# Binding a molluscan RNase H-like domain protein

A phenylalanine sits in a loop just past one of the target's helices, and the starting binder gathers around its ring. The target is a reverse transcriptase RNase H-like domain-containing protein from a mollusc, and the binder is a 63-residue minibinder. All structures and binding effects here are computed, not measured.

Target sequence: MTRKGTPNKLLWSESAEKSFMSLRKALTKFPILKLPNLKEPFVLQTDASDRGIGAVLLQDDHGKKLPVAYASRKLKGAECAYATVEKECLAIVWAIQKFRRYLYGTEFIIETDHKPLMYLNRSKLTSSRLMRWALLLQPYRFRIVAIKGRDNVGADYLSRI

Starting binder: SNIFYRVFSLIRKLRRAAIKGKLSIELLRSIISVLEEKHAEGAVEMKKPIRQFKRILKRKEAQ

Predicted complex (target, then binder):
Amino acid sequence: MTRKGTPNKLLWSESAEKSFMSLRKALTKFPILKLPNLKEPFVLQTDASDRGIGAVLLQDDHGKKLPVAYASRKLKGAECAYATVEKECLAIVWAIQKFRRYLYGTEFIIETDHKPLMYLNRSKLTSSRLMRWALLLQPYRFRIVAIKGRDNVGADYLSRI
Amino acid sequence: SNIFYRVFSLIRKLRRAAIKGKLSIELLRSIISVLEEKHAEGAVEMKKPIRQFKRILKRKEAQ
């Protein structure tokens, strides 16, 4: 009865079954989020792609780094034409602002595939964009550390969806 | 799209169908089971959906 004249009840069952299968598959990719422990330092992982930016906020829990929160968004307008390093800087700036309620007033480490430090930590900034980004980061205390791509899988994945 | 958005969008779609009585008891149990597995792994966000589906299941089983 999947042809002409198929009852709405049967079509809803098939739609519900498809939705369940999609849910089960999506749950394999759903990160385990720990509750934040304000006594422990945070780690912020960021990444950018040609199409988007992603971030994972993590904390150590019994020797494992576990995600506390994550976020992503697509690049828009002129952002799509930014240089690769500028996209990496944007991911950092955006992620810090996105997670400000966890990060403000604490010291944290930013882990990235690339070292955008030359654009954010330079005493000489070459554009108004980089200047504004540096000013937005002034209230925060952090270090930026480069990590291998395989150690940044979560943020990389988020930047591509 | 964001994996959180996708997962909870699917949960909401299934919950709406469940409230309308369009899901079998077997499917309701399957949904609860996969959410409970994820909750046991540490996904505390699954607690509320699990409770909601269990309430619907109890109501359907009592009929």

That phenylalanine is the target's Phe30. The binder's helices 1 and 2 lie along the target helix leading up to it, and a binder loop following helix 2 comes in beside the ring. Each variant mutates the incumbent, the best binder so far, and is compared with it.

## Helix 1 and its neighbours

Does F4D hurt the binder's binding?

Result: Yes, it is predicted to hurt. The binder's Phe4 rests against the target's Phe30, Pro31, Leu33 and Tyr70, and hydrogen-bonds to Tyr70 through its backbone. Asp4 gives all this up and reaches Ala26 instead. A short, charged side chain probably suits this nonpolar patch poorly.

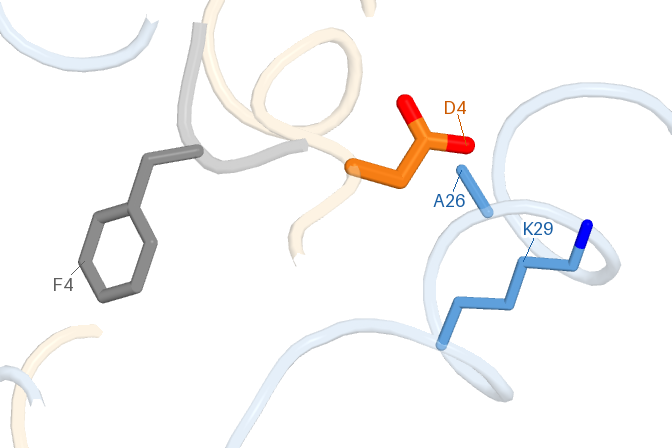
F4D near the target's Ala26 and Lys29, with the old side chain gray, the new one orange and target residues blue. The close-ups each come from a single predicted structure, whose polar contacts are dashed; the discussion ignores those that don't recur across predictions.

Is binding impaired by F4I+V7A+L27R?

Result: Yes, predicted binding is impaired. Ile4 keeps the target's Phe30 and Pro31 but loses Leu33 and Tyr70, while Ala7 no longer reaches the target's Ala26 and Leu27. The binder's Arg27 trades contact with the target's Ala16 for a salt bridge to Glu17. Lost nonpolar contact may outweigh that bridge, though the three effects cannot be separated.

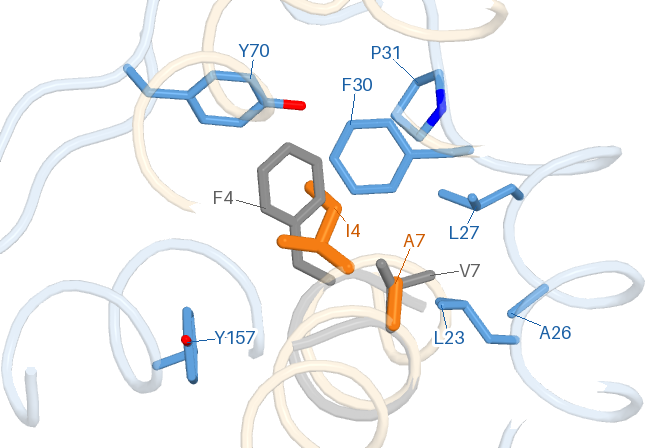
F4I+V7A among the target's Leu23, Ala26, Leu27, Phe30, Pro31 and Tyr70.

Would R6A hurt how this binder sticks to the target?

Result: No, likely no real effect. The binder's Arg6 only grazes the target's Ala26, and Ala6 has no lasting contact, so there seems little to lose. The starting design remains the incumbent.

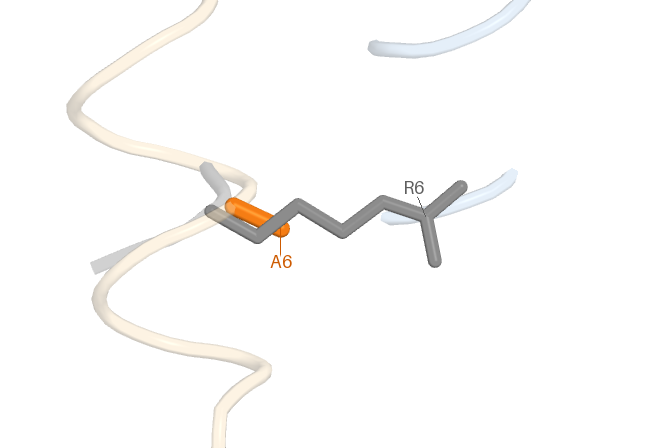
R6A, with no target residue near enough to draw.

## The binder's loops and the helices beside them

Does K22Y+E41I+A43D hurt binding?

Result: Yes, in the prediction it does. Tyr22 meets the target's Trp12 as Lys22 did, and Ile41 loses a faint contact with Ile32. Asp43 gives up Ala43's place against the target's Phe30, and the binder shifts. A charge beside that ring is a plausible cause, but it is not tested alone.

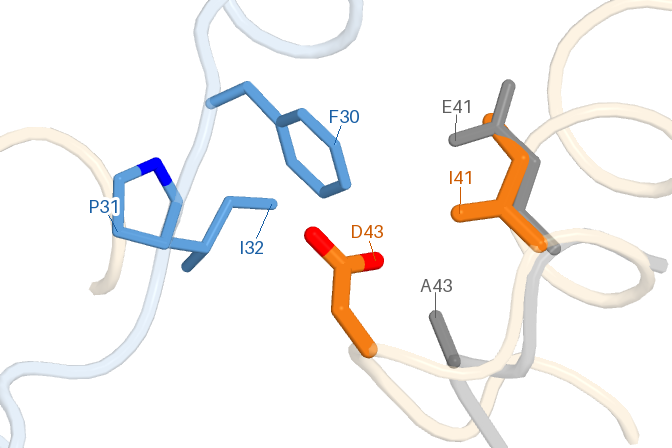
E41I+A43D beside the target's Phe30, Pro31 and Ile32.

Is binding impaired by M46Q?

Result: Yes, severely, according to the model. The binder's Met46 lies against the target's Leu27 and Phe30, whereas Gln46 finds no steady partner. The binder's Ala43 also loses Phe30, and new contacts elsewhere do not compensate. Glutamine is close to methionine in size, so its polarity is the likely problem.

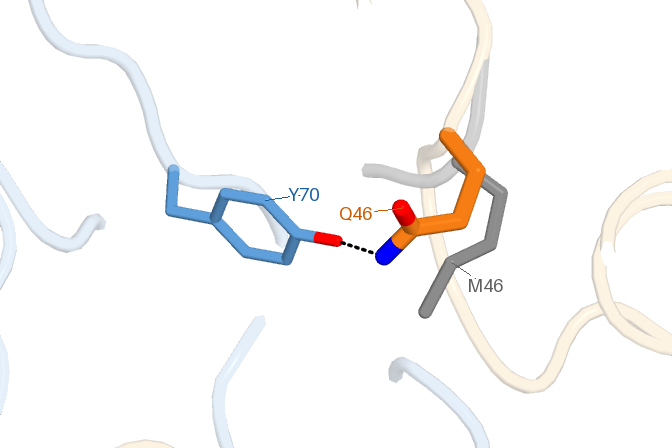
M46Q, shown with the target's Tyr70.

Would A43R hurt how the binder sticks?

Result: Yes, it is predicted to hurt. Arg43 still touches the target's Phe30 and adds a hydrogen bond to the backbone of Pro31. However, the binder's Phe8 and Lys38 both lose their contact with Phe30. The long side chain appears to unsettle its neighbours at a cost greater than the new bond's worth.

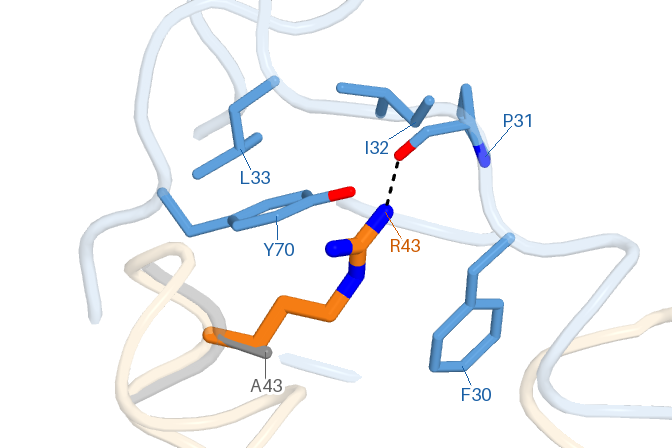
A43R alongside the target's Phe30, Pro31, Ile32, Leu33 and Tyr70.

Does R6Y hurt binding?

Result: No, predicted binding is essentially unchanged. Tyr6 sits more fully against the target's Ala26 than Arg6 does, while the binder's Met46 loses the target's Leu27. With alanine and tyrosine both neutral, position 6 looks peripheral.

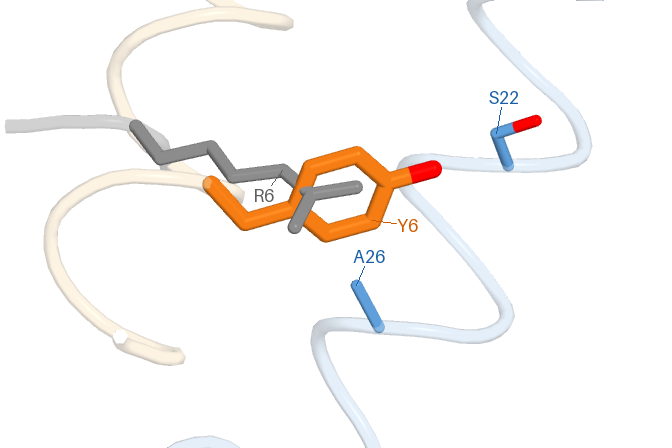
R6Y next to the target's Ser22 and Ala26.

Is binding impaired by K22I+V34F+L35S?

Result: Yes, predicted binding is far worse, and the model cannot place the variant reliably. In the incumbent, Val34 nestles against the target's Phe20, Arg24 and Leu27, Leu35 brushes the target's Leu23 and Leu27, and Lys22 meets Trp12. A ring at 34 could crowd the interface and serine at 35 could weaken the binder's core, but neither is isolated.

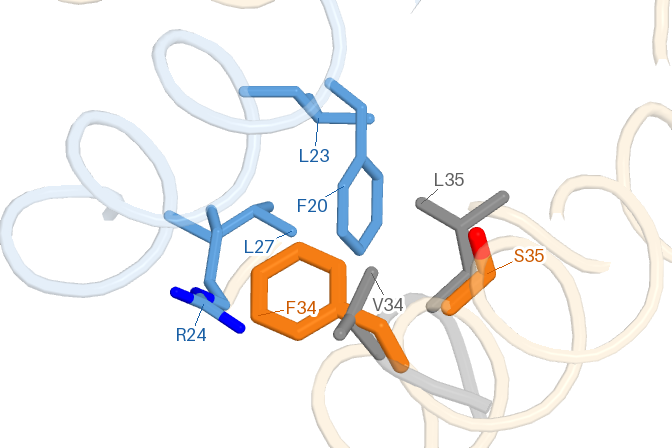
V34F+L35S laid onto the incumbent's pose, by the target's Phe20, Leu23, Arg24 and Leu27.

Would R6F+L27A+M46E hurt how the binder sticks?

Result: Yes, it is predicted to hurt badly, leaving no dependable binding mode. Position 6 has been tolerant, so suspicion falls on the other two. Alanine shortens the binder's Leu27, which covers the target's Ala16 and Phe20, and Glu46 puts a charge where even glutamine fares badly. The starting design is still the incumbent.

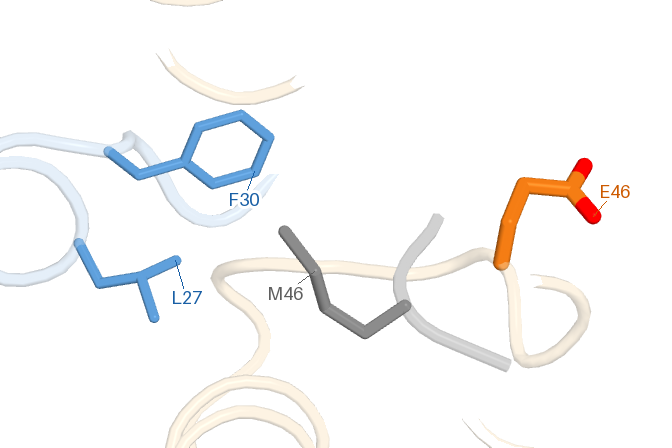
M46E laid onto the incumbent's pose, near the target's Leu27 and Phe30.

## Around the target's Ser19 and Phe30

Does L10V+K13M+E45L hurt binding?

Result: No, it is predicted to help, and this variant becomes the incumbent. Val10 keeps the target's Ser19 and Leu23 but lets go of Ser22. Met13 replaces Lys13's hydrogen bond to Ser19 with simple packing. Where Glu45 touches the target's Leu33, Leu45 settles against Phe30 and Tyr70. Covering those rings with a nonpolar side chain is an appealing explanation, although this variant cannot assign the credit.

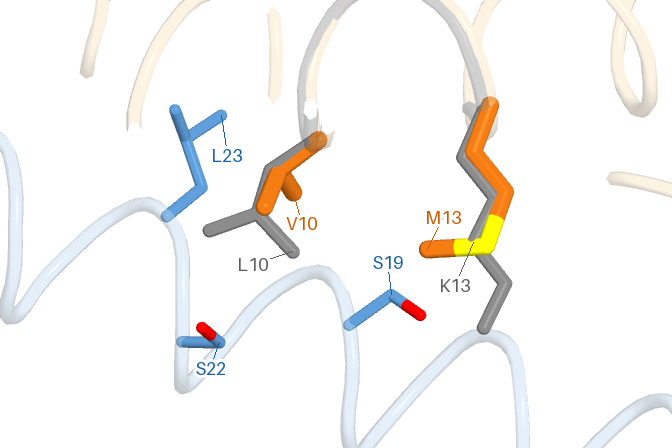
L10V+K13M facing the target's Ser19, Ser22 and Leu23.

Is binding impaired by M46I?

Result: Not at all; predicted binding is enhanced, and the mutation is carried forward. Ile46 keeps the target's Phe30 but no longer reaches the target's Leu27, which the binder's Leu35 now contacts. Unlike glutamine, isoleucine keeps this position nonpolar, and its compact shape may let the surrounding side chains fit better.

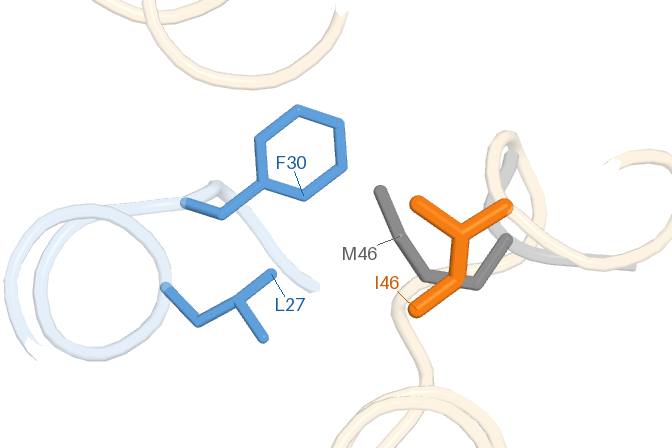
M46I with the target's Leu27 and Phe30.

Would M13I hurt how the binder sticks?

Result: No, the model sees no real effect. Ile13 only skims the target's Ser19, which Met13 contacts more fully, so that contact probably contributes little. The incumbent keeps Met13.

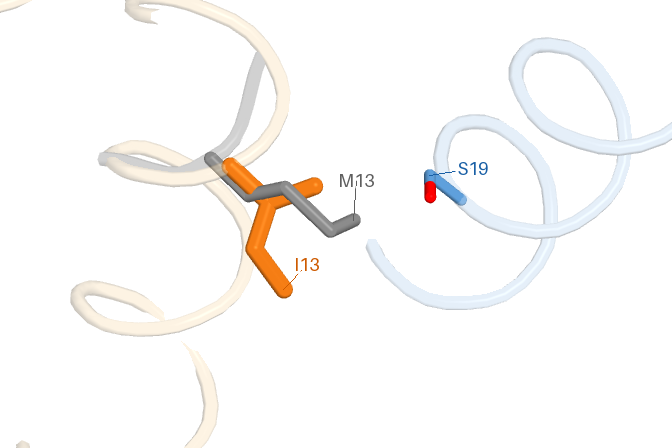
M13I opposite the target's Ser19.

Does K38I hurt binding?

Result: Yes, predicted binding falls sharply, and the variant's placement becomes uncertain. The binder's Lys38 lies along the target's Leu27 and Phe30 and hydrogen-bonds to the backbone of that leucine. Isoleucine is shorter and has no side-chain donor, so the position probably needs lysine's reach, its polar tip or both.

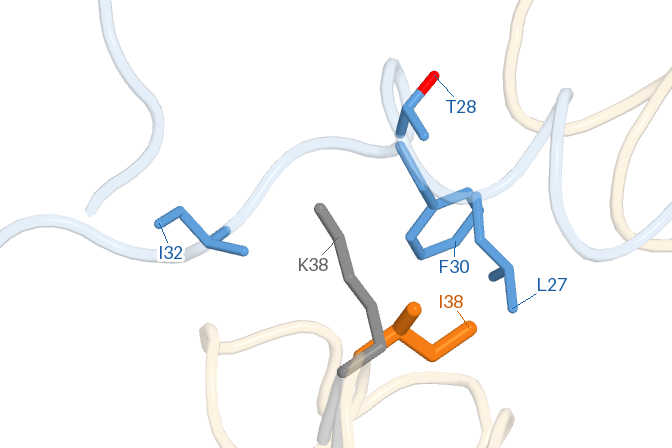
K38I laid onto the incumbent's pose, by the target's Leu27, Thr28, Phe30 and Ile32.

## From the Phe30 loop to Tyr70 and Tyr157

Is binding impaired by F4L+K22V+E41Q?

Result: Yes, heavily, in the prediction. The incumbent's Phe4 now spans the target's Phe30, Pro31, Val153, Gly154 and Tyr157. Leu4 falls short of Val153 and Gly154, and the binder's Ile3 loses Phe30. Val22 and Gln41 keep their predecessors' contacts, which points toward the missing ring without proving it responsible.

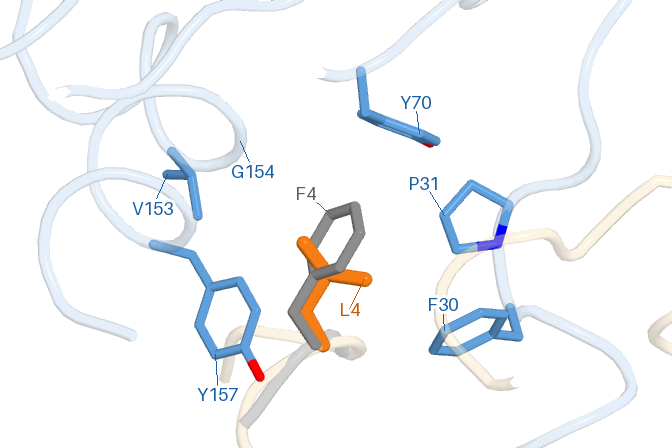
F4L among the target's Phe30, Pro31, Tyr70, Val153, Gly154 and Tyr157.

Would V44I hurt how the binder sticks?

Result: Yes, it is predicted to hurt. Ile44 touches the target's Leu33 and Tyr70 just as Val44 does, so its own contacts do not explain the drop. The binder's Lys38 does lose the target's Phe30, perhaps because the extra carbon nudges the loop.

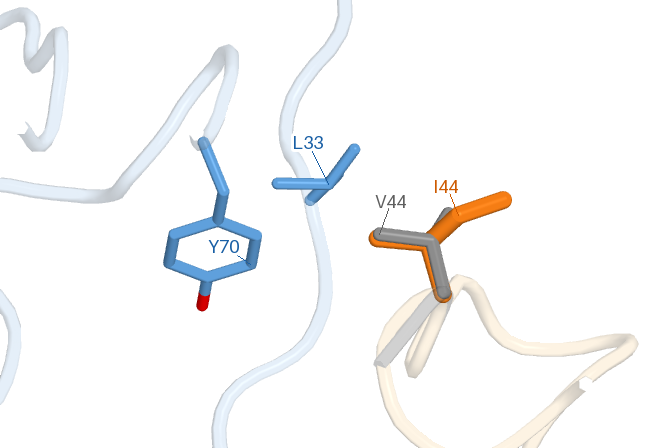
V44I against the target's Leu33 and Tyr70.

Does N2E+I31T+L45Y hurt binding?

Result: Yes, predicted binding is much worse, with no trustworthy pose. The incumbent's Asn2 is only marginally near the target's Val153, but Ile31 rests on Phe20, and Leu45 fits among Phe30, Tyr70 and Leu158. Threonine may be too small or polar and tyrosine too bulky, though the blame cannot be divided.

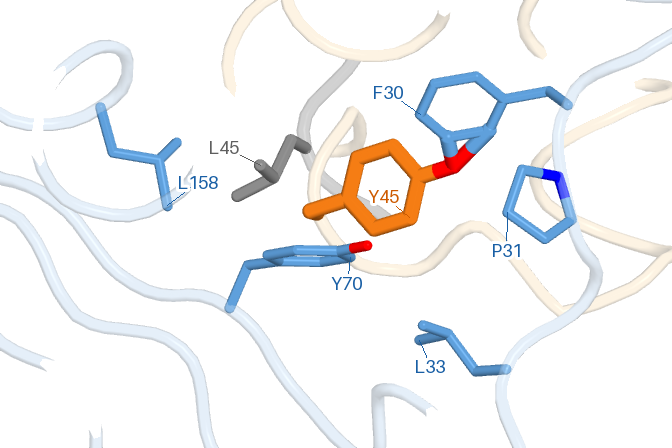
L45Y by the target's Phe30, Pro31, Leu33, Tyr70 and Leu158.

Is binding impaired by A43T?

Result: Yes, the computed loss is large, and the model no longer settles on a placement. The binder's Ala43 presents just a methyl group to the target's Phe30. Arginine, threonine and, alongside other mutations, aspartate all fare worse here, suggesting little room for anything larger or more polar.

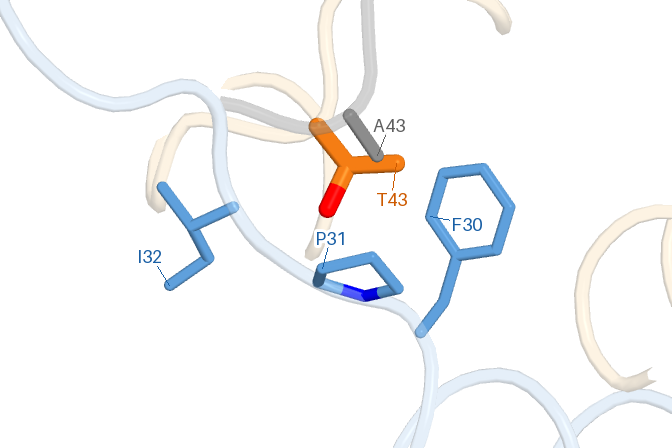
A43T beside the target's Phe30, Pro31 and Ile32.

Would V7W+M13N+E41Y hurt how the binder sticks?

Result: Yes, it is predicted to hurt greatly, and no reliable complex emerges. The incumbent's Val7 is tucked against the target's Ala26, Leu27 and Phe30, where tryptophan may not fit. Met13 and Glu41 seem more peripheral, but their replacements could also contribute.

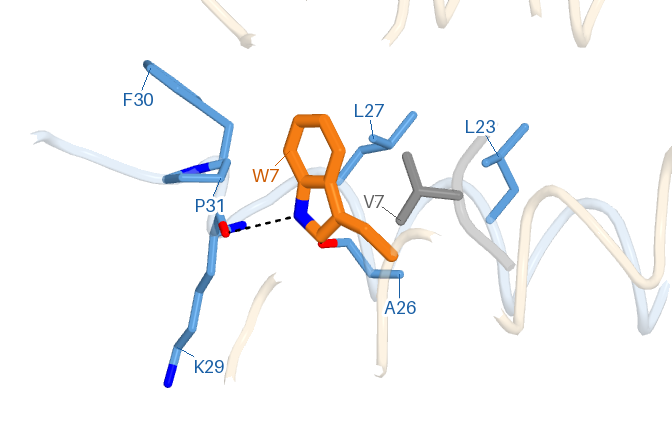
V7W among the target's Leu23, Ala26, Leu27, Lys29, Phe30 and Pro31.

Does L45E hurt binding?

Result: Yes, predicted binding is far worse, and the pose is left in doubt. The mutation puts a charge where the binder's Leu45 meets the target's Phe30, Tyr70 and Leu158. The starting design accommodates Glu45, against the target's Leu33, so the penalty may depend on the mutations acquired since. In this background leucine is clearly favored, which supports a role for E45L in the earlier gain.

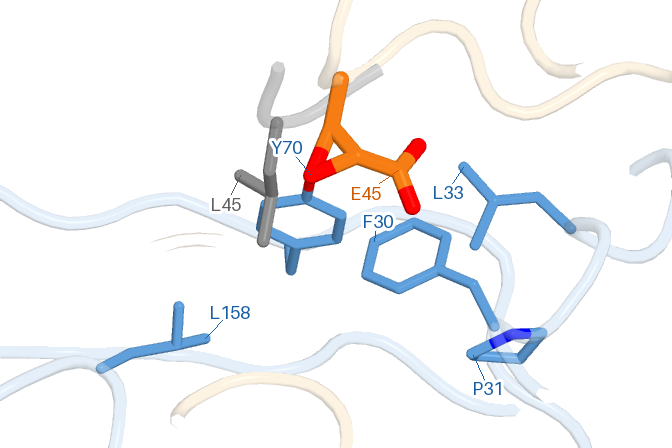
L45E by the target's Phe30, Pro31, Leu33, Tyr70 and Leu158.

## The whole interface

The best design overall is the starting binder with L10V+K13M+E45L+M46I. It is predicted to bind far better than the start, and its interface is modelled with confidence.

Final binder: SNIFYRVFSVIRMLRRAAIKGKLSIELLRSIISVLEEKHAEGAVLIKKPIRQFKRILKRKEAQ

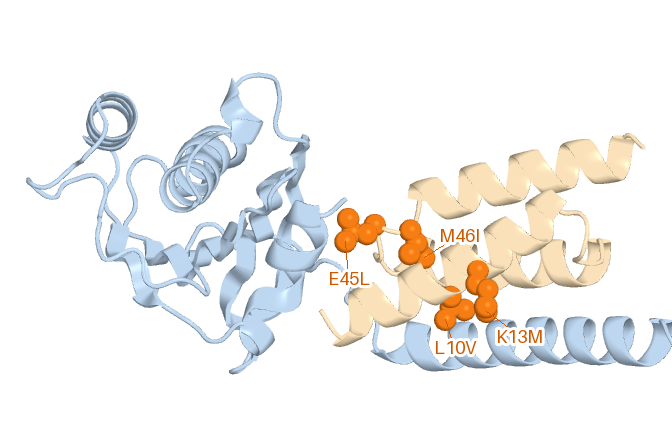
The final complex, with the target pale blue, the binder pale orange and the side chains that differ from the start as orange spheres.

The predictions favor a closely fitted, mostly nonpolar cover for the target's Phe30. On the binder, that means an aromatic ring at 4, a small alanine at 43, valine over isoleucine at 44, leucine at 45 and isoleucine at 46. They also favor Lys38, which both packs and hydrogen-bonds to the target's backbone.

Along the target's helix, they favor keeping the binder's Val7, Leu27, Ile31 and Val34, although these are changed only in combinations. Binder positions 6 and 13 look flexible. The things to avoid are charge at 4 or 45, polar side chains at 46, extra bulk at 43 or 44, and new polar contacts gained at the expense of the packing around the target's Phe30.